The target was a bacterial ABC transporter ATP-binding protein.

Target sequence: MKSEGLMKAENIILKRGGVTVLDIPELHVRQGRILALIGPNGAGKSTLLLMLAGLLKPQQGKIYFQGSPLETRADLAMLRRHVSVVFQEPLLLNNSVFENVALGLKFRKIKNEEIKIRVQSALDYFGISQLEKRSARALSGGEAKRVSLARAFAIKPQIILLDEAFNSLDPPSRETIIDDLKRILEETKITAVLALHDREETLRLAQDVSVMNSGKIVQSGTTAEIFNHPDSEFVANFVGTETILEGTVKSCSVGNIVVSVYGKEIAAIGDCSIGQKVYCCLRPENITVSSQVQSKISARNIFEAKVTKIIRQGFFNKLILDCGFPLVAYVTITSCEDLGITQGATVVASFKATSVHVIHREK

Starting minibinder sequence: SKEEERKKREELLKEAEKLLKKLKKLMKKASSDDKDLEELKEALSEIKEAAEELEKVGNFKVPIRLYSVAAQFPFLL

Predicted starting complex, target first:
Amino acid sequence: MKSEGLMKAENIILKRGGVTVLDIPELHVRQGRILALIGPNGAGKSTLLLMLAGLLKPQQGKIYFQGSPLETRADLAMLRRHVSVVFQEPLLLNNSVFENVALGLKFRKIKNEEIKIRVQSALDYFGISQLEKRSARALSGGEAKRVSLARAFAIKPQIILLDEAFNSLDPPSRETIIDDLKRILEETKITAVLALHDREETLRLAQDVSVMNSGKIVQSGTTAEIFNHPDSEFVANFVGTETILEGTVKSCSVGNIVVSVYGKEIAAIGDCSIGQKVYCCLRPENITVSSQVQSKISARNIFEAKVTKIIRQGFFNKLILDCGFPLVAYVTITSCEDLGITQGATVVASFKATSVHVIHREK
Amino acid sequence: SKEEERKKREELLKEAEKLLKKLKKLMKKASSDDKDLEELKEALSEIKEAAEELEKVGNFKVPIRLYSVAAQFPFLL
């Protein structure tokens, strides 16, 4: 089905002091869907959110809302009636939770009977009805976040814009807030644009993704497209590929290719010509590590490797391997112990040809 | 001149910090009555104006922070 766009940005230029802050030829925000903006700090995510909120004007280009360009002060005021914004720091009045959630409804002169209904509904959506009379000063960080979300949803916006770093929350609070937000957005069909910093948050929440760098959108697509088919080294690296190797196609035969990388040969799947320059992209979860060569495995890529570094990452280790080329693998703590893997150890790294994602390189 | 622009920028930054402190105090005191909400609306309007003035003199980092504060209350703007 062709997407019906709720918002569109077209030919956006914003510069300050000779520095490009935004340079966006095109961005689509599809109605009823969740779009994630991802990218490094300083990529322009918050600036773009503020522009979509009608608080920053582009120097060039136009923002469209429901097919109409936003050109006048009246257009921006109309947009703001349909937009809610949530940023990292919740700003709550020193009053009850109820009064904080009711704030927008009171300014819109909604009748008191309806205010009570809408506030109670919003609190219930976020599982904080029991806090209704609690002072905002007596809230945990997770509770304050839920109140600010309830406040944003209570006005029944057409679009919600979130700049969230859920990492600041304790893990149980983060998990439940993300689950609740996903459920609420799915039930209400409210359009959302989220500036996210975490791969897992993006995978859990977003249907669409735009990857930003230095004020530009470098790739847009569905979440599956961005994470499985990055179209550049930058995107592959940012979405957590971990190993990106420069190579040249040595042979090819209807989708089966061999890529020369650091004098080694990597079997991969791709539509490439002999001599073509490529990146071979490998995710660490697709690398199998063993103490010796195994004769009963389906992997076509098998390399002796030296463990140059072991980095503890919660419940698993990240191994930095030297196979004649750099390679990153994830291994559980238990497996490291069972295999006797220590820094300087020699291991065998193996991976399937289907696990190698090939990206064409321009030169 | 560059010296005049620098001094103007410094004065606007001091005003922006003062406005943020004023907003913080209002948020801590506000009881949600109409008088307190009008004071909040006025403070947010002043913050938006300060952000616009800072943009004119080439400062962009602080305006983003100021807009991020104001954006949480789009219904007051």

All structures and binding effects described here are computational predictions and would have to be confirmed by experiment.

In the first trial, the binder change S68→K was predicted to improve binding greatly. On helix 3, serine had simply rested against target F87. Lysine kept that contact, reached target L50, hydrogen-bonded to S46 and formed a salt bridge with D163, suggesting that the site suited a long aliphatic chain ending in a positive charge. This variant became the template, the best design so far, on which further changes were made.

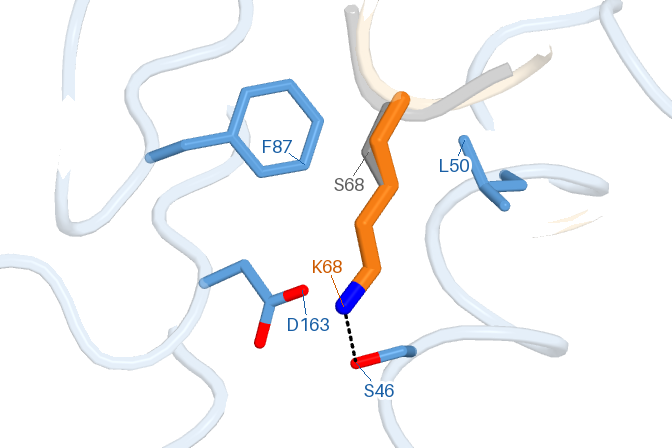
Binder change S68→K, with the old side chain in gray, the new one in orange, and target S46, L50, F87 and D163 in blue. Each close-up shows one of several predicted models, with close polar atoms joined by dashes; the discussion ignores those that don't recur across predictions.

The second trial, S31→L, came out behind in the prediction. This binder loop residue had only grazed target N95, whereas leucine made a backbone hydrogen bond to it and lay against target L93. Binder P74 lost target R80, but the contacts offered no clear explanation.

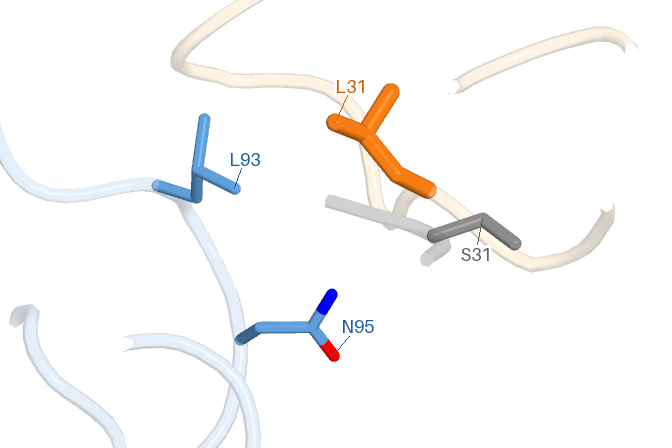
S31→L beside target L93 and N95.

The third trial combined L37→S, A71→Y and L76→A, and predicted affinity fell sharply. In the template, both binder leucines had touched target F107, and binder A71 had sat against target L55 and F87. The variant could not be placed reliably on the target, so lost hydrophobic contact and crowding by tyrosine remained conjectures.

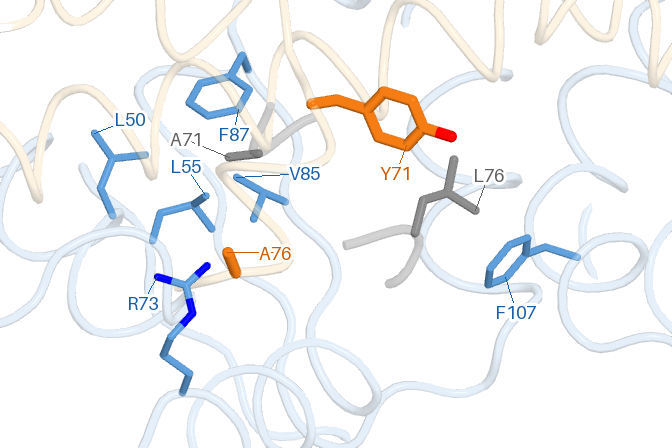
A71→Y and L76→A, overlaid on the template's pose, with target L55, V85, F87 and F107.

With A71→D alone, in the fourth trial, predicted binding was greatly reduced. Again no dependable binding geometry emerged. The helix 3 alanine had faced nonpolar target L55 and F87, where burying a carboxylate would probably be costly.

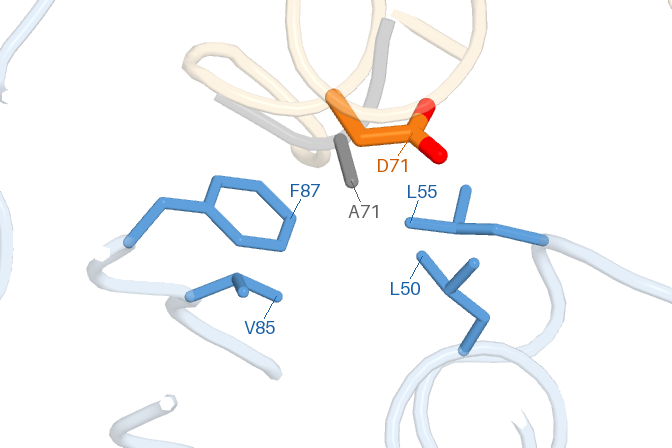
A71→D among target L50, L55, V85 and F87.

The fifth trial, comprising L37→M, E55→R and V69→L, was predicted to be severely damaging. Binder E55 had formed a salt bridge with target R16, which an arginine might instead repel. However, binder L37 had contacted target K106 and F107, and binder V69 had brushed target L91, so without a trustworthy model of the complex no single change could be blamed.

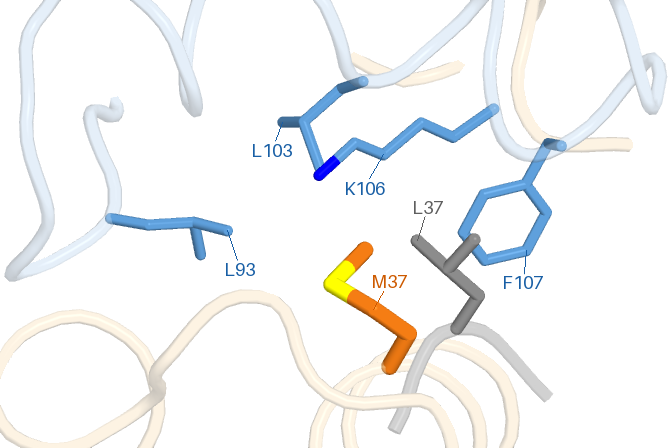
L37→M near target L93, L103, K106 and F107.

In the sixth trial, L23→T, I64→L and Y67→K came out far behind in the prediction. Binder Y67 had covered target L50, L55 and L56; lysine kept part of this packing but brought a positive charge near target R16. Binder position 64 loosened its hold on target L50, and position 23 lost a marginal contact with target L91. Repulsion and poorer packing may both have contributed.

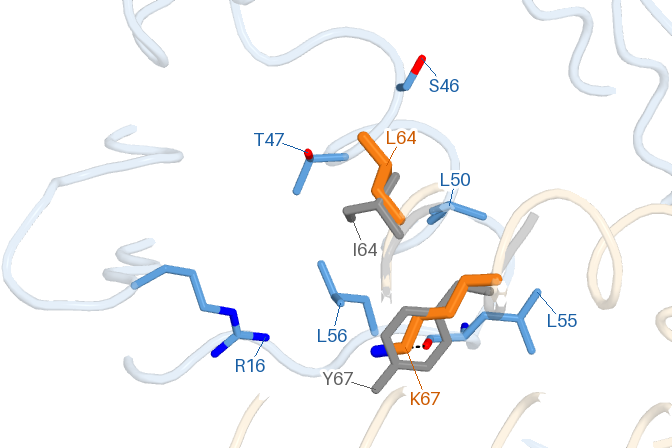
Y67→K and I64→L with target R16, T47, L50, L55 and L56.

The seventh trial, K48→R, left predicted binding essentially unchanged. From helix 2, either side chain touched target L55 and held a positive charge close to target R73 and R80. The exchange preserved that chemistry, and the template kept its lysine.

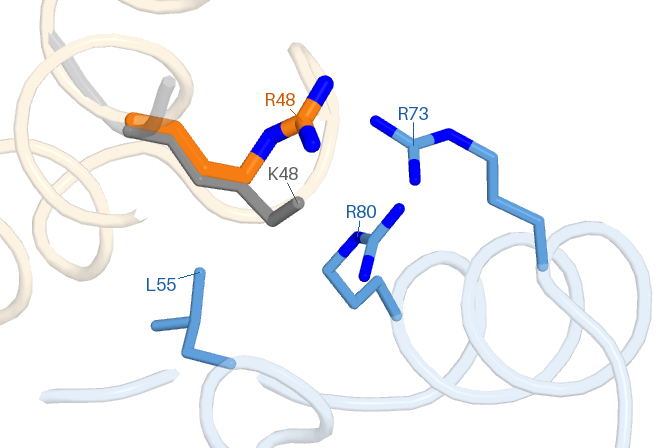
K48→R alongside target L55, R73 and R80.

The eighth trial introduced A30→G, F60→Y and L77→Q, and predicted affinity rose. Binder G30 made a backbone hydrogen bond to target N95, which alanine had scarcely reached, perhaps because glycine allowed the loop more freedom. Binder Q77 replaced packing against target R80 with a backbone hydrogen bond, while Y60 kept target R16 but lost G17. Their contributions could not be separated, and all three entered the template.

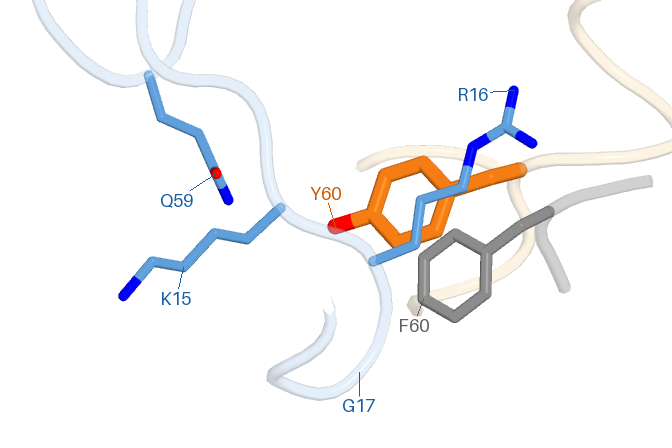
F60→Y next to target K15, R16, G17 and Q59.

Together, K25→E, S32→R and Y67→L were predicted to impair binding in the ninth trial. Binder position 25 made no lasting target contact in either form, and L67 met the same target leucines as tyrosine had. The clearer difference lay in the binder loop, where R32 leaned on target L93 and the hydrogen bonds from S32 to target E99 and from G30 to target N95 disappeared.

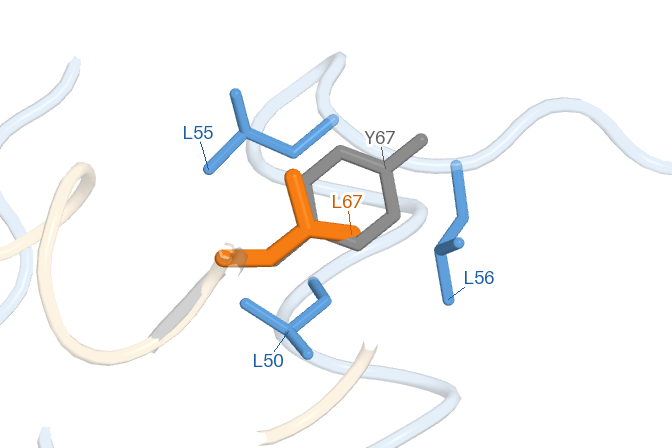
Y67→L facing target L50, L55 and L56.

The tenth trial made only S32→M, and predicted binding was reduced. Like arginine, methionine settled against target L93, and the same loop hydrogen bonds to target E99 and N95 were lost. A small polar side chain appeared more useful here than added hydrophobic contact.

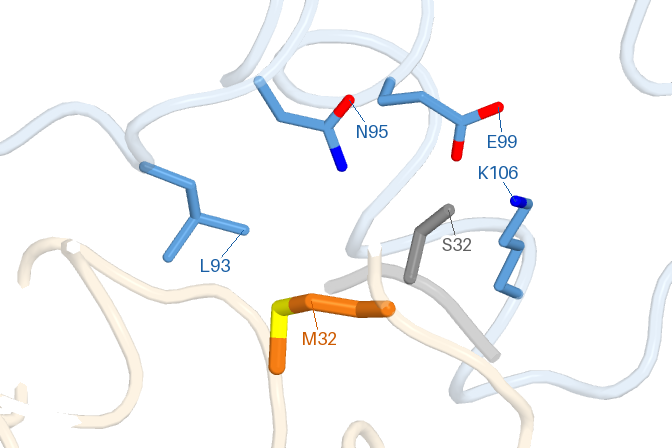
S32→M with target L93, N95, E99 and K106.

In the eleventh trial, K68→F was predicted to be highly damaging. The ring occupied the lysine's site, touching target S46, L50, V85, F87 and D163, but could supply neither the hydrogen bond to S46 nor the salt bridge to D163. Since lysine also outperformed serine, its charged tip probably mattered more than filling the space.

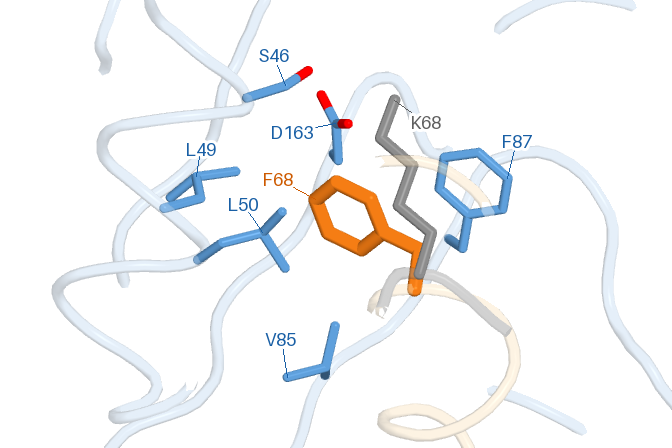
K68→F surrounded by target S46, L50, V85, F87 and D163.

With M27→T, L40→F and K41→I, the twelfth trial saw predicted affinity fall steeply. Binder T27, on helix 1, retained the backbone pairing with target N94 but no longer reached target L91. On helix 2, F40 kept target L93 while losing L103 and F107, and I41 touched target F107 as lysine had. Poorer coverage of this hydrophobic surface was a plausible cause, although the loop hydrogen bonds to target N95 and E99 also vanished.

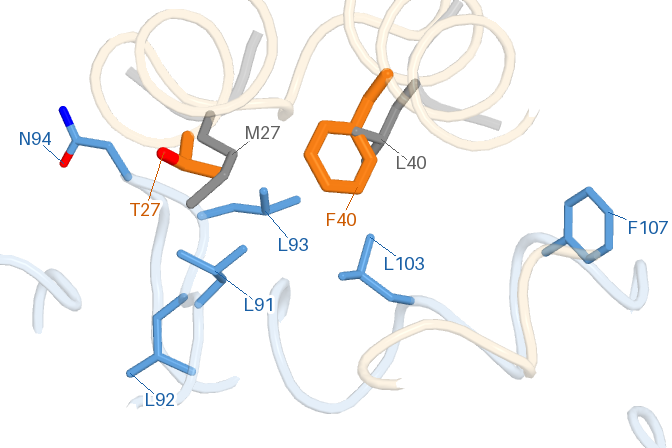
M27→T and L40→F with target L91, L93, N94, L103 and F107.

The thirteenth trial, L44→A, E55→Y and F75→W, came out behind the template in the prediction. Binder Y55 gained packing against target L14 and L56, and W75 stayed on target F107. However, alanine at binder position 44 fell short of F107, and binder L40 lost both that residue and target L103, which may have outweighed the gains.

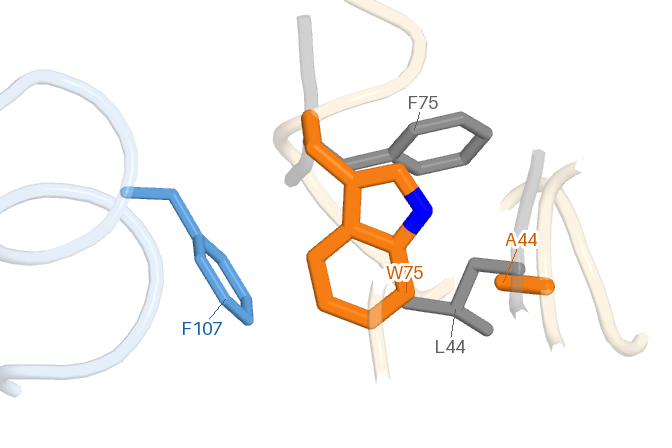
F75→W and L44→A around target F107.

In the fourteenth trial, L44→H, Q72→D and P74→L were predicted to impair binding. Binder Q72 had hydrogen-bonded to the backbone of target E89 and L91; aspartate, shorter and lacking a side-chain donor, only skimmed them. Binder L74 gave up the proline's contacts with target G104, R108, R151 and I155, and H44 left target F107. Any of these losses could have mattered.

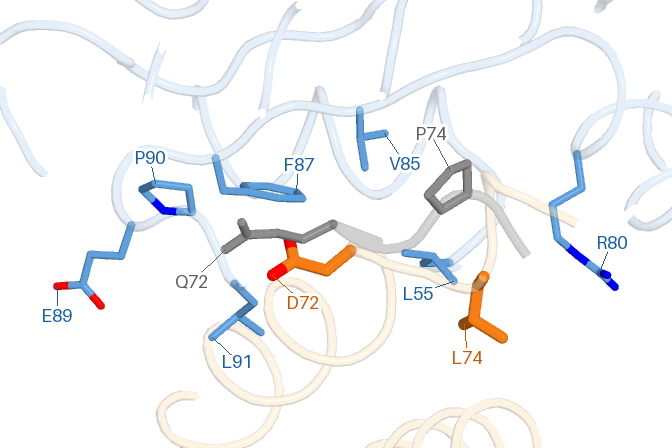
Q72→D and P74→L with target L55, R80, F87, E89 and L91.

After M27→W, in the fifteenth trial, predicted binding was much reduced. Tryptophan kept the methionine's contacts and added packing and a hydrogen bond at target L92, so the local contacts did not explain the result. Its bulk may have shifted the binder, since L40 lost target L103 and P74 lost target G104 and R108.

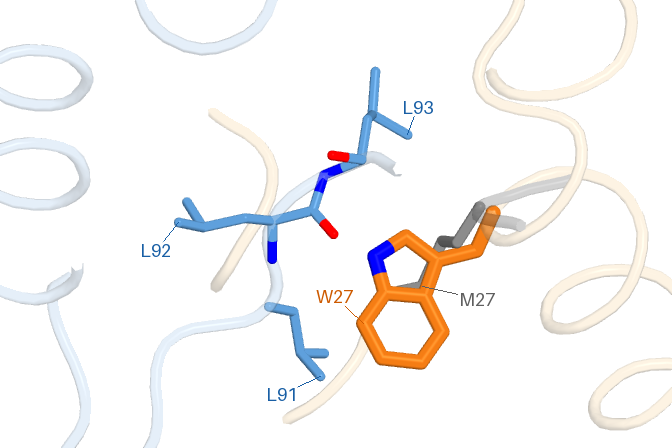
M27→W against target L91, L92 and L93.

The sixteenth trial brought together S32→I, K48→E and Y67→F, which were predicted to impair binding severely. Binder E48 replaced a like-charge approach to target R80 with a salt bridge, and F67 retained the tyrosine's leucine contacts. Binder I32, however, traded the hydrogen bond to target E99 for contact with target L93. This echoed the earlier replacements of S32, although a cost from the other changes could not be excluded.

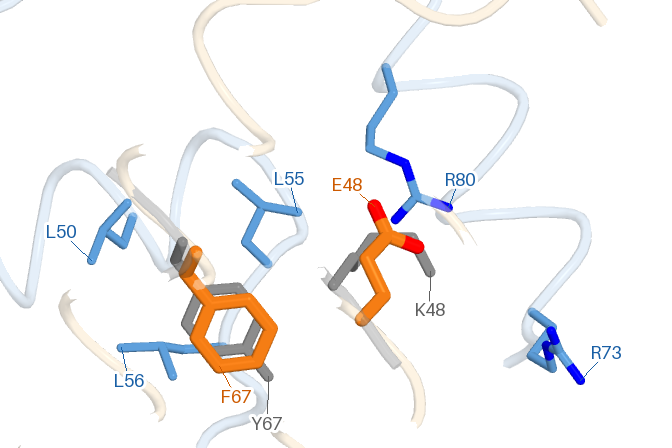
Y67→F and K48→E with target L50, L55, L56, R73 and R80.

In the seventeenth trial, K28→D, L37→M and K48→E came out ahead in the prediction. Binder D28 kept its backbone hydrogen bond to target N94 and added a salt bridge with target R137. Binder M37 extended the leucine's contact with target K106 to L103 and F107, and E48 again paired with target R80. Better charge matching and packing were likely reasons, though no change was isolated, and M37 and E48 had each appeared in an unfavorable combination. All three were carried forward.

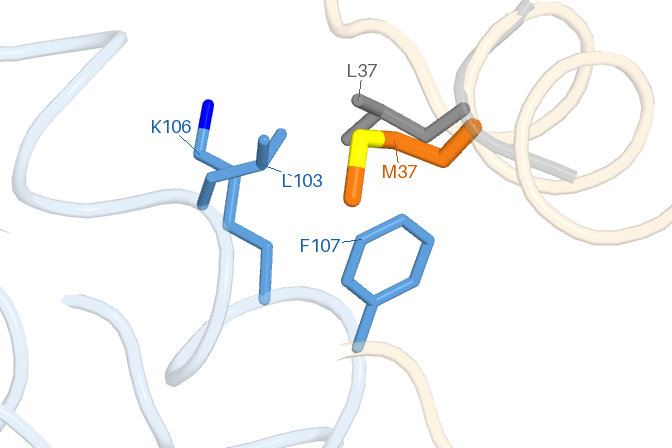
L37→M beside target L103, K106 and F107.

The template from the seventeenth trial was the best design overall and came out far ahead of the start in the prediction. It carried K28→D, A30→G, L37→M, K48→E, F60→Y, S68→K and L77→Q.

Final sequence: SKEEERKKREELLKEAEKLLKKLKKLMDKGSSDDKDMEELKEALSEIEEAAEELEKVGNYKVPIRLYKVAAQFPFLQ

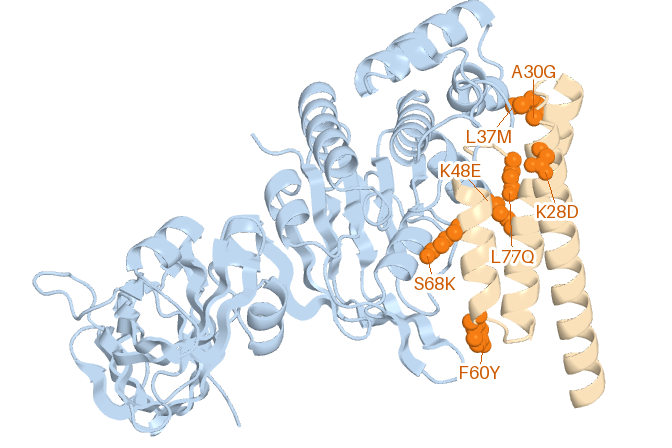
The final complex, with the target in pale blue, the binder in pale orange, and side chains that differ from the start as orange spheres.

Overall, the predictions favored a binder that covered the target's hydrophobic patches and complemented the charges beside them. The clearest preference was for lysine at binder position 68, reaching past target L50 and F87 to D163. Nearby, the favored designs kept a small, nonpolar A71, an aromatic Y67 over the target leucines, a Q72 amide bonded to the target backbone, and P74 against target G104 and R151. Binder M27, M37, L40, F73 and F75 provided nonpolar cover for target L91, L93, L103 and F107, while the small loop residues G30 and S32 hydrogen-bonded to target N95 and E99. Acidic binder residues at 28, 48, 52 and 55 paired with target R137, R80, R73 and R16, respectively, although their individual value was not established.

Single changes argued against an acid at binder position 71, an uncharged ring at 68, tryptophan at 27, and larger hydrophobic residues at 31 or 32. Combined changes suggested, less directly, that the packing around target L103 and F107 should be preserved. Added contacts were generally not favored when they displaced the polar interactions of binder S32, K68 or P74.